# Fitting a helical minibinder to a MazG-like domain

How does a binder grip a surface that is partly greasy and partly charged? The target, an NTP pyrophosphohydrolase MazG-like domain-containing protein, presents a helical face where small nonpolar side chains lie among glutamates and arginines, with loops at either end. A partner has to cover the nonpolar patches while giving any charge it buries something to pair with.

Target sequence: MTLEEAQATVDKWIKEYGVRYFSELTNMACLTEEVGELARVISRKYGDQSFKAGESQDPADEMADVLWVLLCLANQTGVNLTEAFERNMEKKTRRDATRHKNNPKLTSNH

The starting design is a 74-residue minibinder that meets the target with two helices.

Starting sequence: SKEKREDYEQLTKVLKRTQKNIEDFEEMIEEYEAIDEEDMSDKQKEKLRALKVLRKEQKEAYKATKKLRDALAQ

Backbone model:
Amino acid sequence: MTLEEAQATVDKWIKEYGVRYFSELTNMACLTEEVGELARVISRKYGDQSFKAGESQDPADEMADVLWVLLCLANQTGVNLTEAFERNMEKKTRRDATRHKNNPKLTSNH
Amino acid sequence: SKEKREDYEQLTKVLKRTQKNIEDFEEMIEEYEAIDEEDMSDKQKEKLRALKVLRKEQKEAYKATKKLRDALAQ
């Protein structure tokens, strides 16, 4: 599933099941809460053993909940996540290429 | 309005879940703080500091969410 397909899937689900998009600020509050739940699960999984040693916690559902709300926000604000992510990756890549250009290549002569 | 009532109900659920996150962070923080300071590694001290940041973020989110919800009741 591509990001464009995910945005379309979420939009279709919202419209078919009679739920309108919550307001942008309401969905931002939802996102902050879902990130808090992910942080909670990550903290337990990778934290000290005193927080339930040996407990297996899969963060996949929490990551999916974060993604769901982000997709809702993208849809209702008119953001194309594919284009935004590609542009962001190009910016990050250009930054790293500048760093390599300013430093001698360790393997450039092979 | 129907939209305001729907958003109010969602924000109430968000508040409940956010409070649960805060309580979990408080539990984790309490467990770290029960360790004598001289027995805490630098890594454990960093994790405790991170937990306090995460709890603070959820407390701020709770306050902001409550304001949003209560404004819909007026």
């Amino acid at each position: 599933m591509t990001l464009e397909e995910a945005q379309a899937t979420v939009d279709k689900w919202i419209k078919e099941y009679g739920v309108r998009y919550f307001s942008e600020l309401t969905n931002m509050a939802c996102l902050t809460e879902e990130v808090g739940e992910l942080a909670r699960v990550i903290s337990r999984k990778y934290g000290d053993q005193s927080f339930k040693a040996g407990e297996s916690q899969d963060p996949a559902d929490e990551m999916a909940d974060v993604l769901w709300v982000l997709l809702c926000l993208a849809n209702q604000t008119g953001v194309n996540l594919t284009e935004a992510f590609e542009r962001n990756m190009e910016k990050k890549t250009r930054r790293d290429a500048t760093r390599h250009k300013n430093n001698p290549k360790l393997t450039s002569n092979h | 309005s129907k939209e305001k009532r729907e958003d109010y109900e969602q924000l109430t659920k968000v508040l409940k879940r956010t409070q649960k996150n805060i309580e979990d962070f408080e539990e984790m923080i309490e467990e770290y703080e029960a360790i004598d300071e001289e027995d805490m590694s630098d890594k454990q001290k960093e994790k405790l500091r991170a937990l306090k940041v995460l709890r603070k973020e959820q407390k701020e989110a709770y306050k902001a969410t409550k304001k949003l919800r209560d404004a819909l009741a007026q």

Every structure here, and every rise, fall or tie, is a computational estimate rather than a measurement. Each variant is made from the best design so far, the incumbent, and compared with it. Mutations are always in the binder, and target residues are labelled as such.

## 1. L51A

Q: Leu51, in the second helix, only grazes target Ser43. What happens if it shrinks to alanine?

A: The variant ranks lower. Ala51 has no stable contact, and although Lys47 now meets target Gly47, Asp7 leaves target Phe22 and Asp24 loses its salt bridge to target Arg40. The leucine's bulk may help seat the binder.

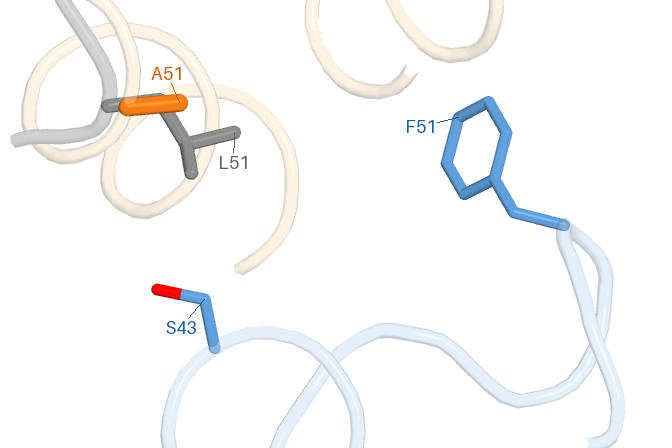
L51A near target Ser43 and Phe51, with the old side chain gray, the new one orange and target residues blue. Dashes in these pictures mark polar contacts in a single prediction; the discussion ignores those that don't recur across predictions.

## 2. K47D

Q: Lys47, in the second helix, hydrogen-bonds to the backbone of target Tyr46. What does reversing its charge do?

A: The mutation is predicted to be harmless. Asp47 just brushes target Gly47 and Asp48, and Asp7 slips off target Phe22. Binder Lys43 takes over the bond to Tyr46, which may compensate.

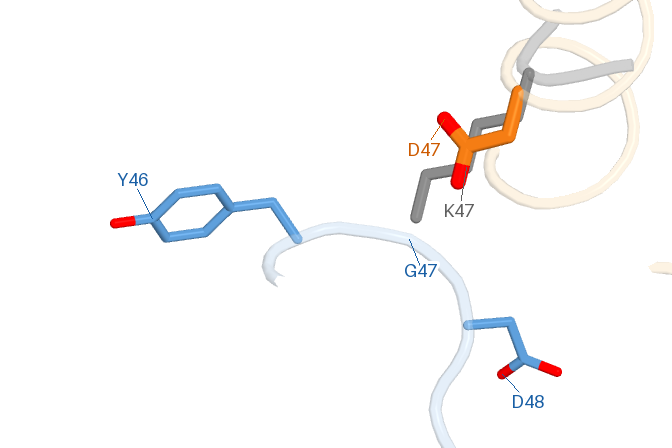
K47D beside target Tyr46, Gly47 and Asp48.

## 3. Q10Y and Y32S

Q: In the first helix, Gln10 rests against target Phe22, Thr26 and Cys30, while Tyr32 lies on target Asp48 and bonds to its backbone. How do tyrosine at 10 and serine at 32 fare?

A: Together they bring a predicted loss. Tyr10 keeps the same neighbours, Ser32 bonds to target Gln49 instead, and Lys47 reaches target Gly47. Losing the hold on Asp48 is a plausible cause, but the mutations cannot be separated.

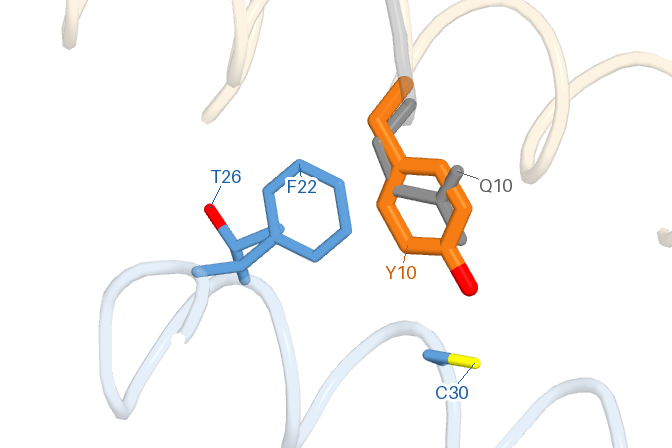
Q10Y with target Phe22, Thr26 and Cys30.

## 4. F25E

Q: Phe25, in the first helix, covers target Ala39 and Arg40. What follows from putting glutamate near that arginine?

A: This is predicted to be harmful. Glu25 finds no lasting partner. Met28 leaves Arg40 and Gln58 loses its bond to the backbone of target Thr32, though Arg17 gains a salt bridge to target Glu33. The spot probably needs nonpolar cover, which a carboxylate cannot give.

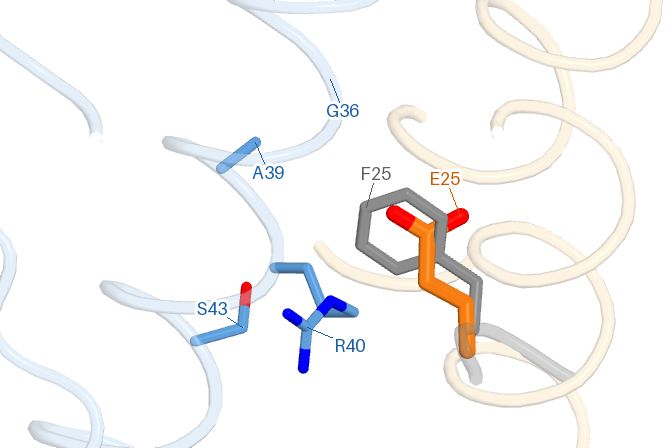
F25E facing target Gly36, Ala39, Arg40 and Ser43.

## 5. Q44K

Q: Gln44, in the second helix, makes only glancing contact with target Asp48. How does a positive charge do here?

A: The variant ranks about level. Lys44 stays just as marginal, while Arg17 adds a salt bridge to target Glu33. Opposite charges probably offer little when they hardly meet.

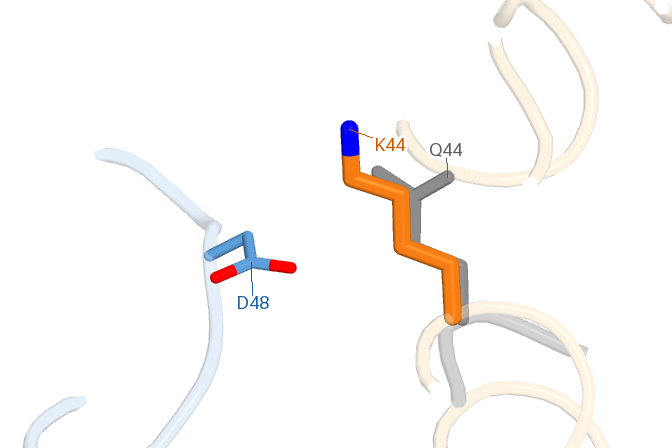
Q44K near target Asp48.

## 6. E3D and E6Q

Q: Early in the first helix, Glu3 lies against target Arg20 with a backbone hydrogen bond, and Glu6 forms a salt bridge to it. What if the first is shortened and the second neutralized?

A: The pair is predicted to be harmless. Asp3 keeps the old contacts and adds a salt bridge, while Gln6 hydrogen-bonds to Arg20. The charge pairing seems simply to change hands.

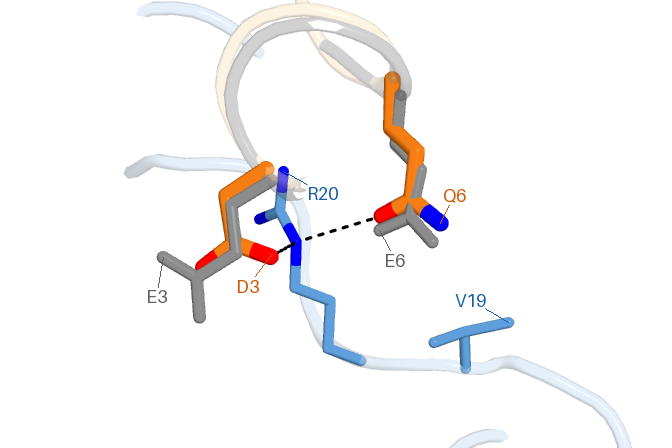
E3D and E6Q by target Val19 and Arg20.

## 7. L51M

Q: Leu51 sits at the edge of contact with target Ser43. What does a flexible methionine change?

A: There is no clear predicted gain or loss. Met51 settles against Ser43, but Gln58 and Ala61 both let go of target Thr32. The local contact may be offset by those losses.

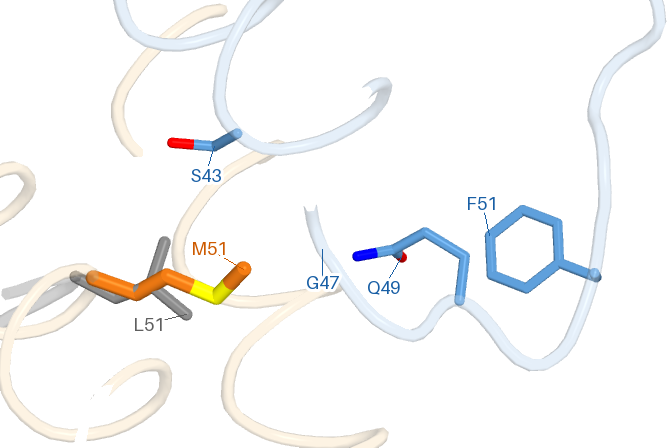
L51M among target Ser43, Gly47, Gln49 and Phe51.

## 8. A61G

Q: Ala61, in the second helix, touches target Thr32. What happens without its methyl group?

A: The ranking is essentially unchanged. Gly61 scarcely reaches Thr32, suggesting that this small contact contributes little.

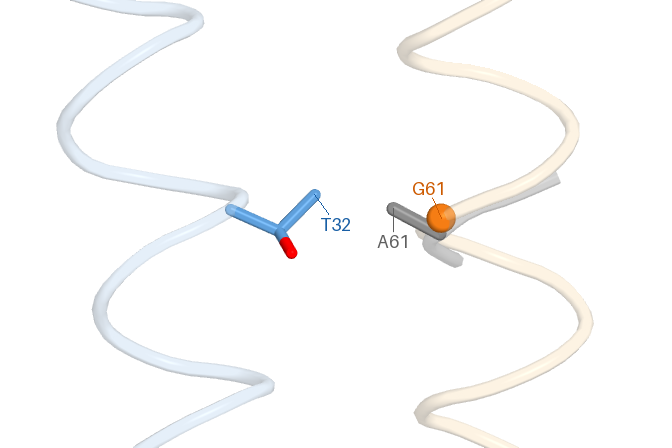
A61G opposite target Thr32.

## 9. D7T

Q: Asp7, in the first helix, forms a salt bridge with target Arg20, touches target Phe22 and Thr26, and hydrogen-bonds to Thr26 and to the side chain and backbone of target Ser23. How does threonine compare?

A: It ranks far lower. The complex can no longer be modelled with confidence, so no new contacts can be described. A neutral hydroxyl probably cannot replace a carboxylate that both pairs with arginine and accepts hydrogen bonds.

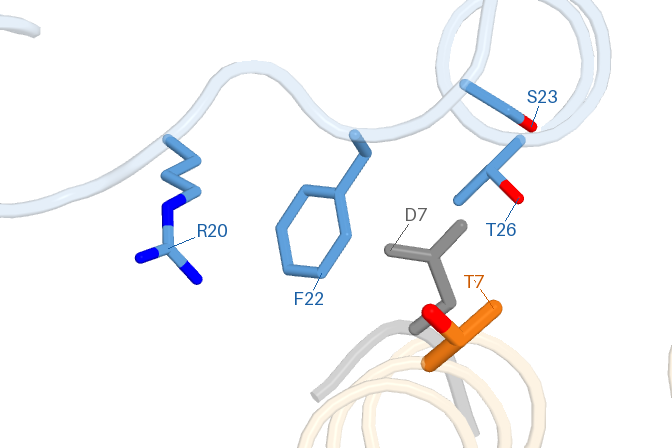
D7T with target Arg20, Phe22, Ser23 and Thr26.

## 10. E3L

Q: Glu3 leans on target Arg20 and shares a backbone hydrogen bond with it. What does a nonpolar leucine do?

A: The predicted loss is large. Leu3 makes no persistent contact, Glu6 and Asp7 lose their salt bridges to Arg20, and distant Tyr32 loses its bond to target Asp48. Since aspartate is tolerated here in variant 6, an acid at 3 may help hold Arg20 in place for its neighbours.

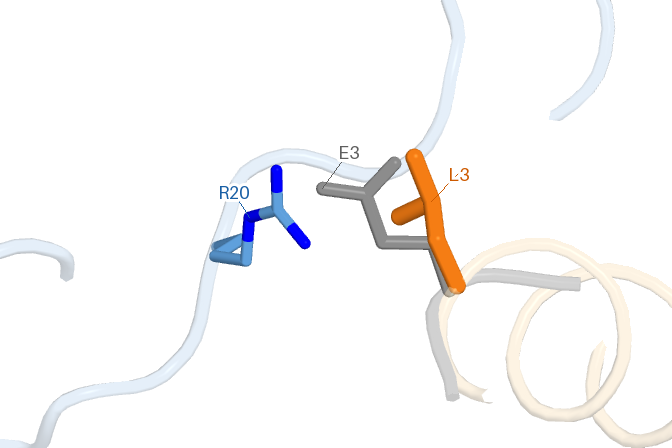
E3L next to target Arg20.

## 11. D7E and R17S

Q: Asp7 engages target Arg20, Phe22, Ser23 and Thr26. Further along the helix, Arg17 lies on target Glu33 and forms a salt bridge with target Glu34. What comes of a longer acid at 7 and serine at 17?

A: The combination is predicted to be harmful. Glu7 keeps the aspartate's contacts, Glu3 gains a salt bridge to Arg20, and Ser17 bonds to target Glu33 and Glu37. However, the Glu34 bridge goes, as do Tyr32's bond to target Asp48 and Ala61's contact with target Thr32. The longer acid may shift the binder, but either mutation could be responsible.

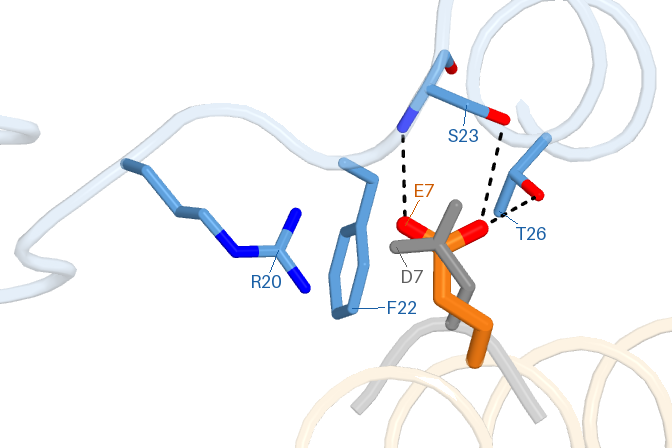
D7E with target Arg20, Phe22, Ser23 and Thr26.

## 12. R17K

Q: Arg17 rests on target Glu33 and pairs with target Glu34. What if lysine carries the positive charge instead?

A: The variant ranks higher, and R17K enters the incumbent. Lys17 stays against Glu33 without the Glu34 salt bridge, while Asn21 gains a hydrogen bond to Glu33. The slimmer side chain may leave room for that bond.

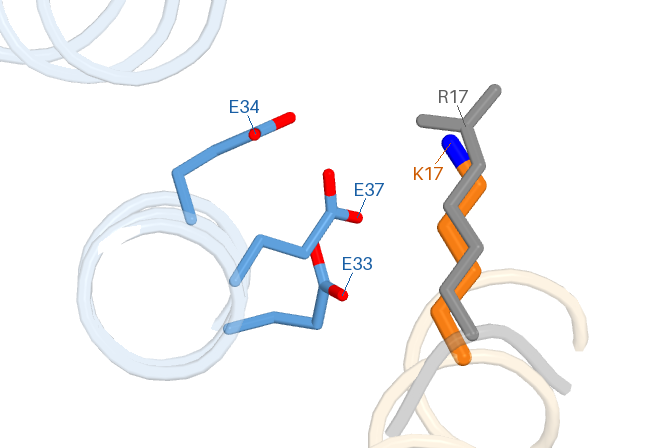
R17K beside target Glu33, Glu34 and Glu37.

## 13. Q44A

Q: In this incumbent, Gln44 hydrogen-bonds to target Asp48. What does trimming it to alanine do?

A: The mutation is predicted to be harmless, although Ala44 keeps no regular contact. A bond at the rim, competing with water, is probably worth little.

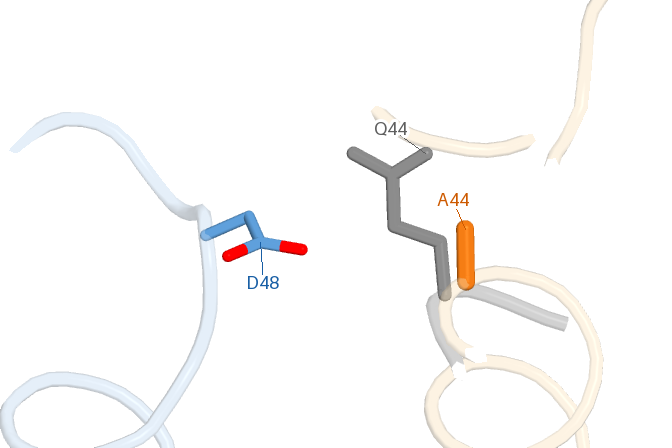
Q44A near target Asp48.

## 14. V14Y

Q: Val14, in the first helix, nestles against target Ala29, Cys30 and Glu33. How does a much larger tyrosine fare?

A: It ranks lower. Tyr14 keeps Cys30 and Glu33 and bonds to target Glu34, and Lys17 gains salt bridges to target Glu33, Glu34 and Glu37. Yet position 14 leaves Ala29, and Ala61 leaves target Thr32. The ring may spoil a close fit that extra polar contacts cannot repay.

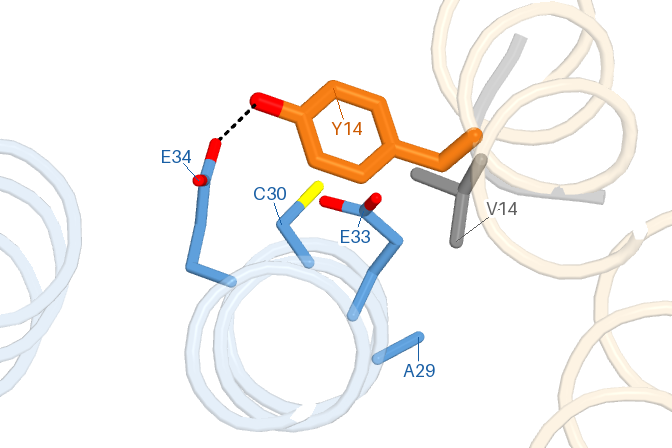
V14Y against target Ala29, Cys30, Glu33 and Glu34.

## 15. K47E and L51I

Q: Lys47 bonds to the backbone of target Tyr46, and Leu51 skims target Ser43. What happens with glutamate at 47 and isoleucine at 51?

A: The pair is predicted to be helpful, and both mutations are carried forward. Ile51 sits against Ser43, and Glu31 gains a salt bridge to target Arg44. Glu47 lies near the like charge of target Asp48, so improved packing may outweigh some repulsion, but neither mutation can be credited alone.

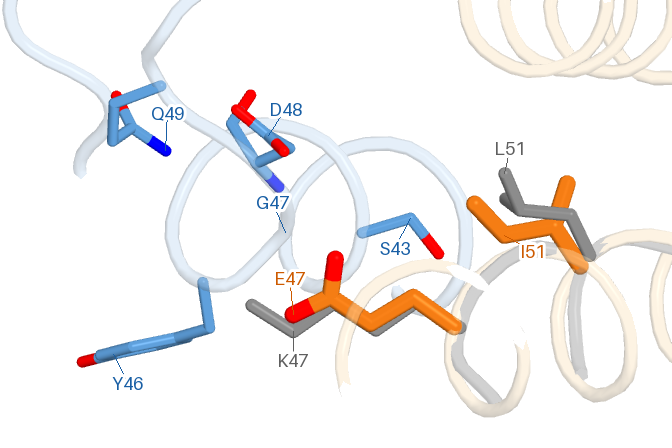
K47E and L51I near target Ser43, Tyr46, Gly47, Asp48 and Gln49.

## 16. L54F

Q: Leu54, in the second helix, contacts target Ala39. What does an aromatic ring do here?

A: It brings a predicted gain, and Phe54 joins the incumbent. The partner is still Ala39, so the contacts alone do not explain the result. A broader side chain may fill the space over that small residue better.

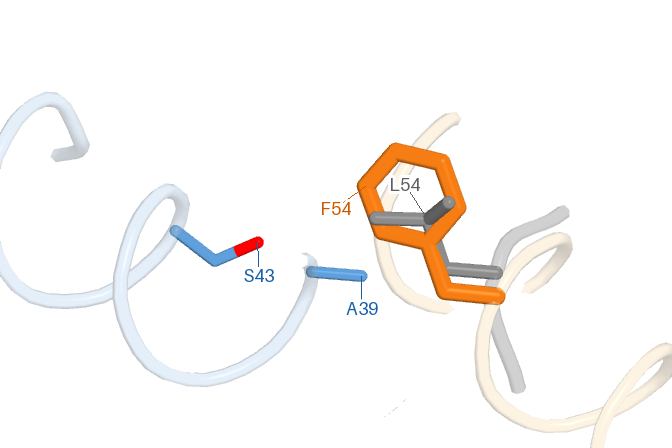
L54F facing target Ala39 and Ser43.

## 17. K17G and Y32H

Q: Lys17 lies along target Glu33, while Tyr32 touches target Asp48 and Phe51 and bonds to the Asp48 backbone. How do glycine at 17 and histidine at 32 compare?

A: This variant ranks lower. Gly17 hardly meets Glu33, and His32 has no dependable contact. Asn21 trades its bond to Glu33 for contact with target Gly36, and Ile51 leaves target Ser43. Either loosened site could be the cause, and glycine may also destabilize the helix.

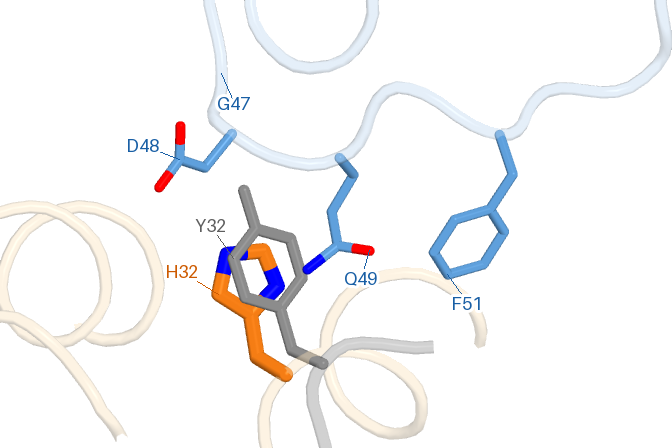
Y32H by target Gly47, Asp48, Gln49 and Phe51.

## 18. F54W

Q: Phe54 covers target Ala39. What changes with the larger tryptophan?

A: The two rank about the same, so Phe54 stays. Trp54 also rests on Ala39, suggesting that the extra bulk fits but finds nothing more to grip.

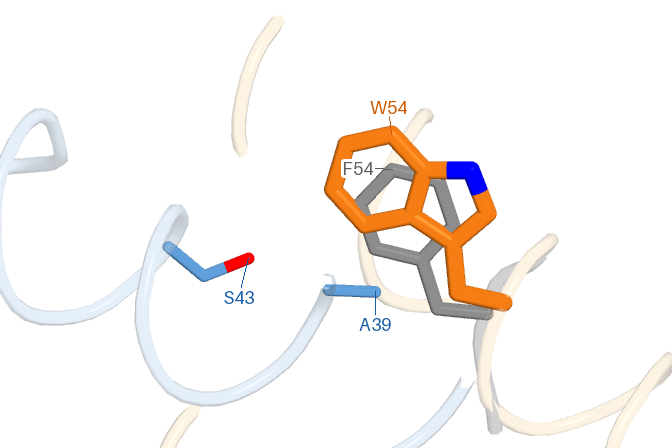
F54W facing target Ala39 and Ser43.

## 19. Y32F and Q44Y

Q: Tyr32 contacts target Asp48 and Phe51 and bonds to the Asp48 backbone, while Gln44 touches and hydrogen-bonds to Asp48. What if 32 loses its hydroxyl and 44 becomes tyrosine?

A: The result is a predicted loss. Phe32 merely grazes Phe51, and Tyr44 lies against Asp48 without a hydrogen bond. Because position 44 tolerates lysine and alanine, the missing hydroxyl is the likelier cause, though a clash from Tyr44 is not excluded.

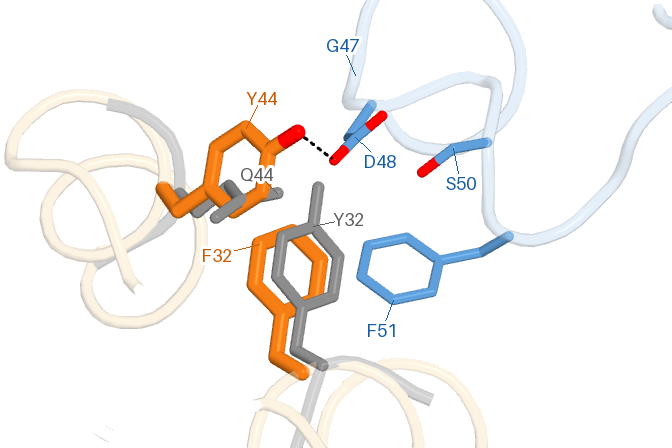
Y32F and Q44Y near target Gly47, Asp48, Ser50 and Phe51.

## What this target wants

The best design overall carries R17K, K47E, L51I and L54F. It ranks far higher than the start, and its interface is predicted with confidence.

Final sequence: SKEKREDYEQLTKVLKKTQKNIEDFEEMIEEYEAIDEEDMSDKQKEELRAIKVFRKEQKEAYKATKKLRDALAQ

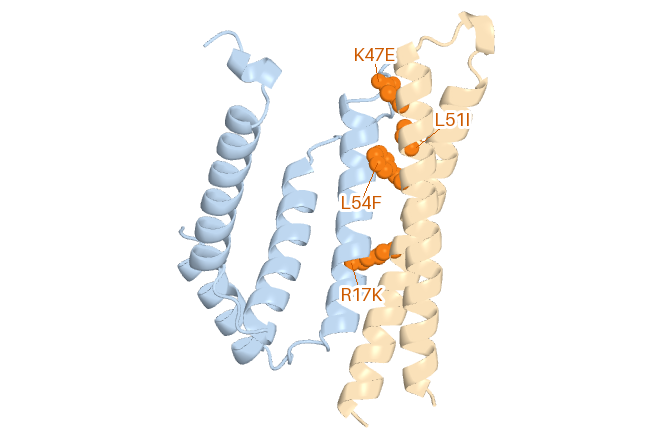
The whole final complex, with the target pale blue, the binder pale orange and side chains that differ from the start as orange spheres.

The predictions favor, above all, acids at binder positions 3 and 7 around target Arg20, with Asp7 also bonding to target Ser23 and Thr26. Leucine at 3 and threonine at 7 bring the largest predicted losses.

Along the target's helical face, they favor compact valine at 14, lysine over arginine at 17, and Asn21 free to bond to target Glu33. Around target Ala39, Arg40 and Ser43 they favor nonpolar bulk: phenylalanine at 25, phenylalanine or tryptophan at 54, and a sizeable side chain at 51, where isoleucine ranks higher in company with Glu47. Tyrosine at 14, glutamate at 25 and alanine at 51 are best avoided.

At the loop holding target Asp48, the predictions favor keeping Tyr32, although each replacement comes with a second mutation. Positions 44, 47 and 61 appear more forgiving. Throughout, added salt bridges are no guarantee of a higher rank, and a snug fit seems to matter more along the helical face.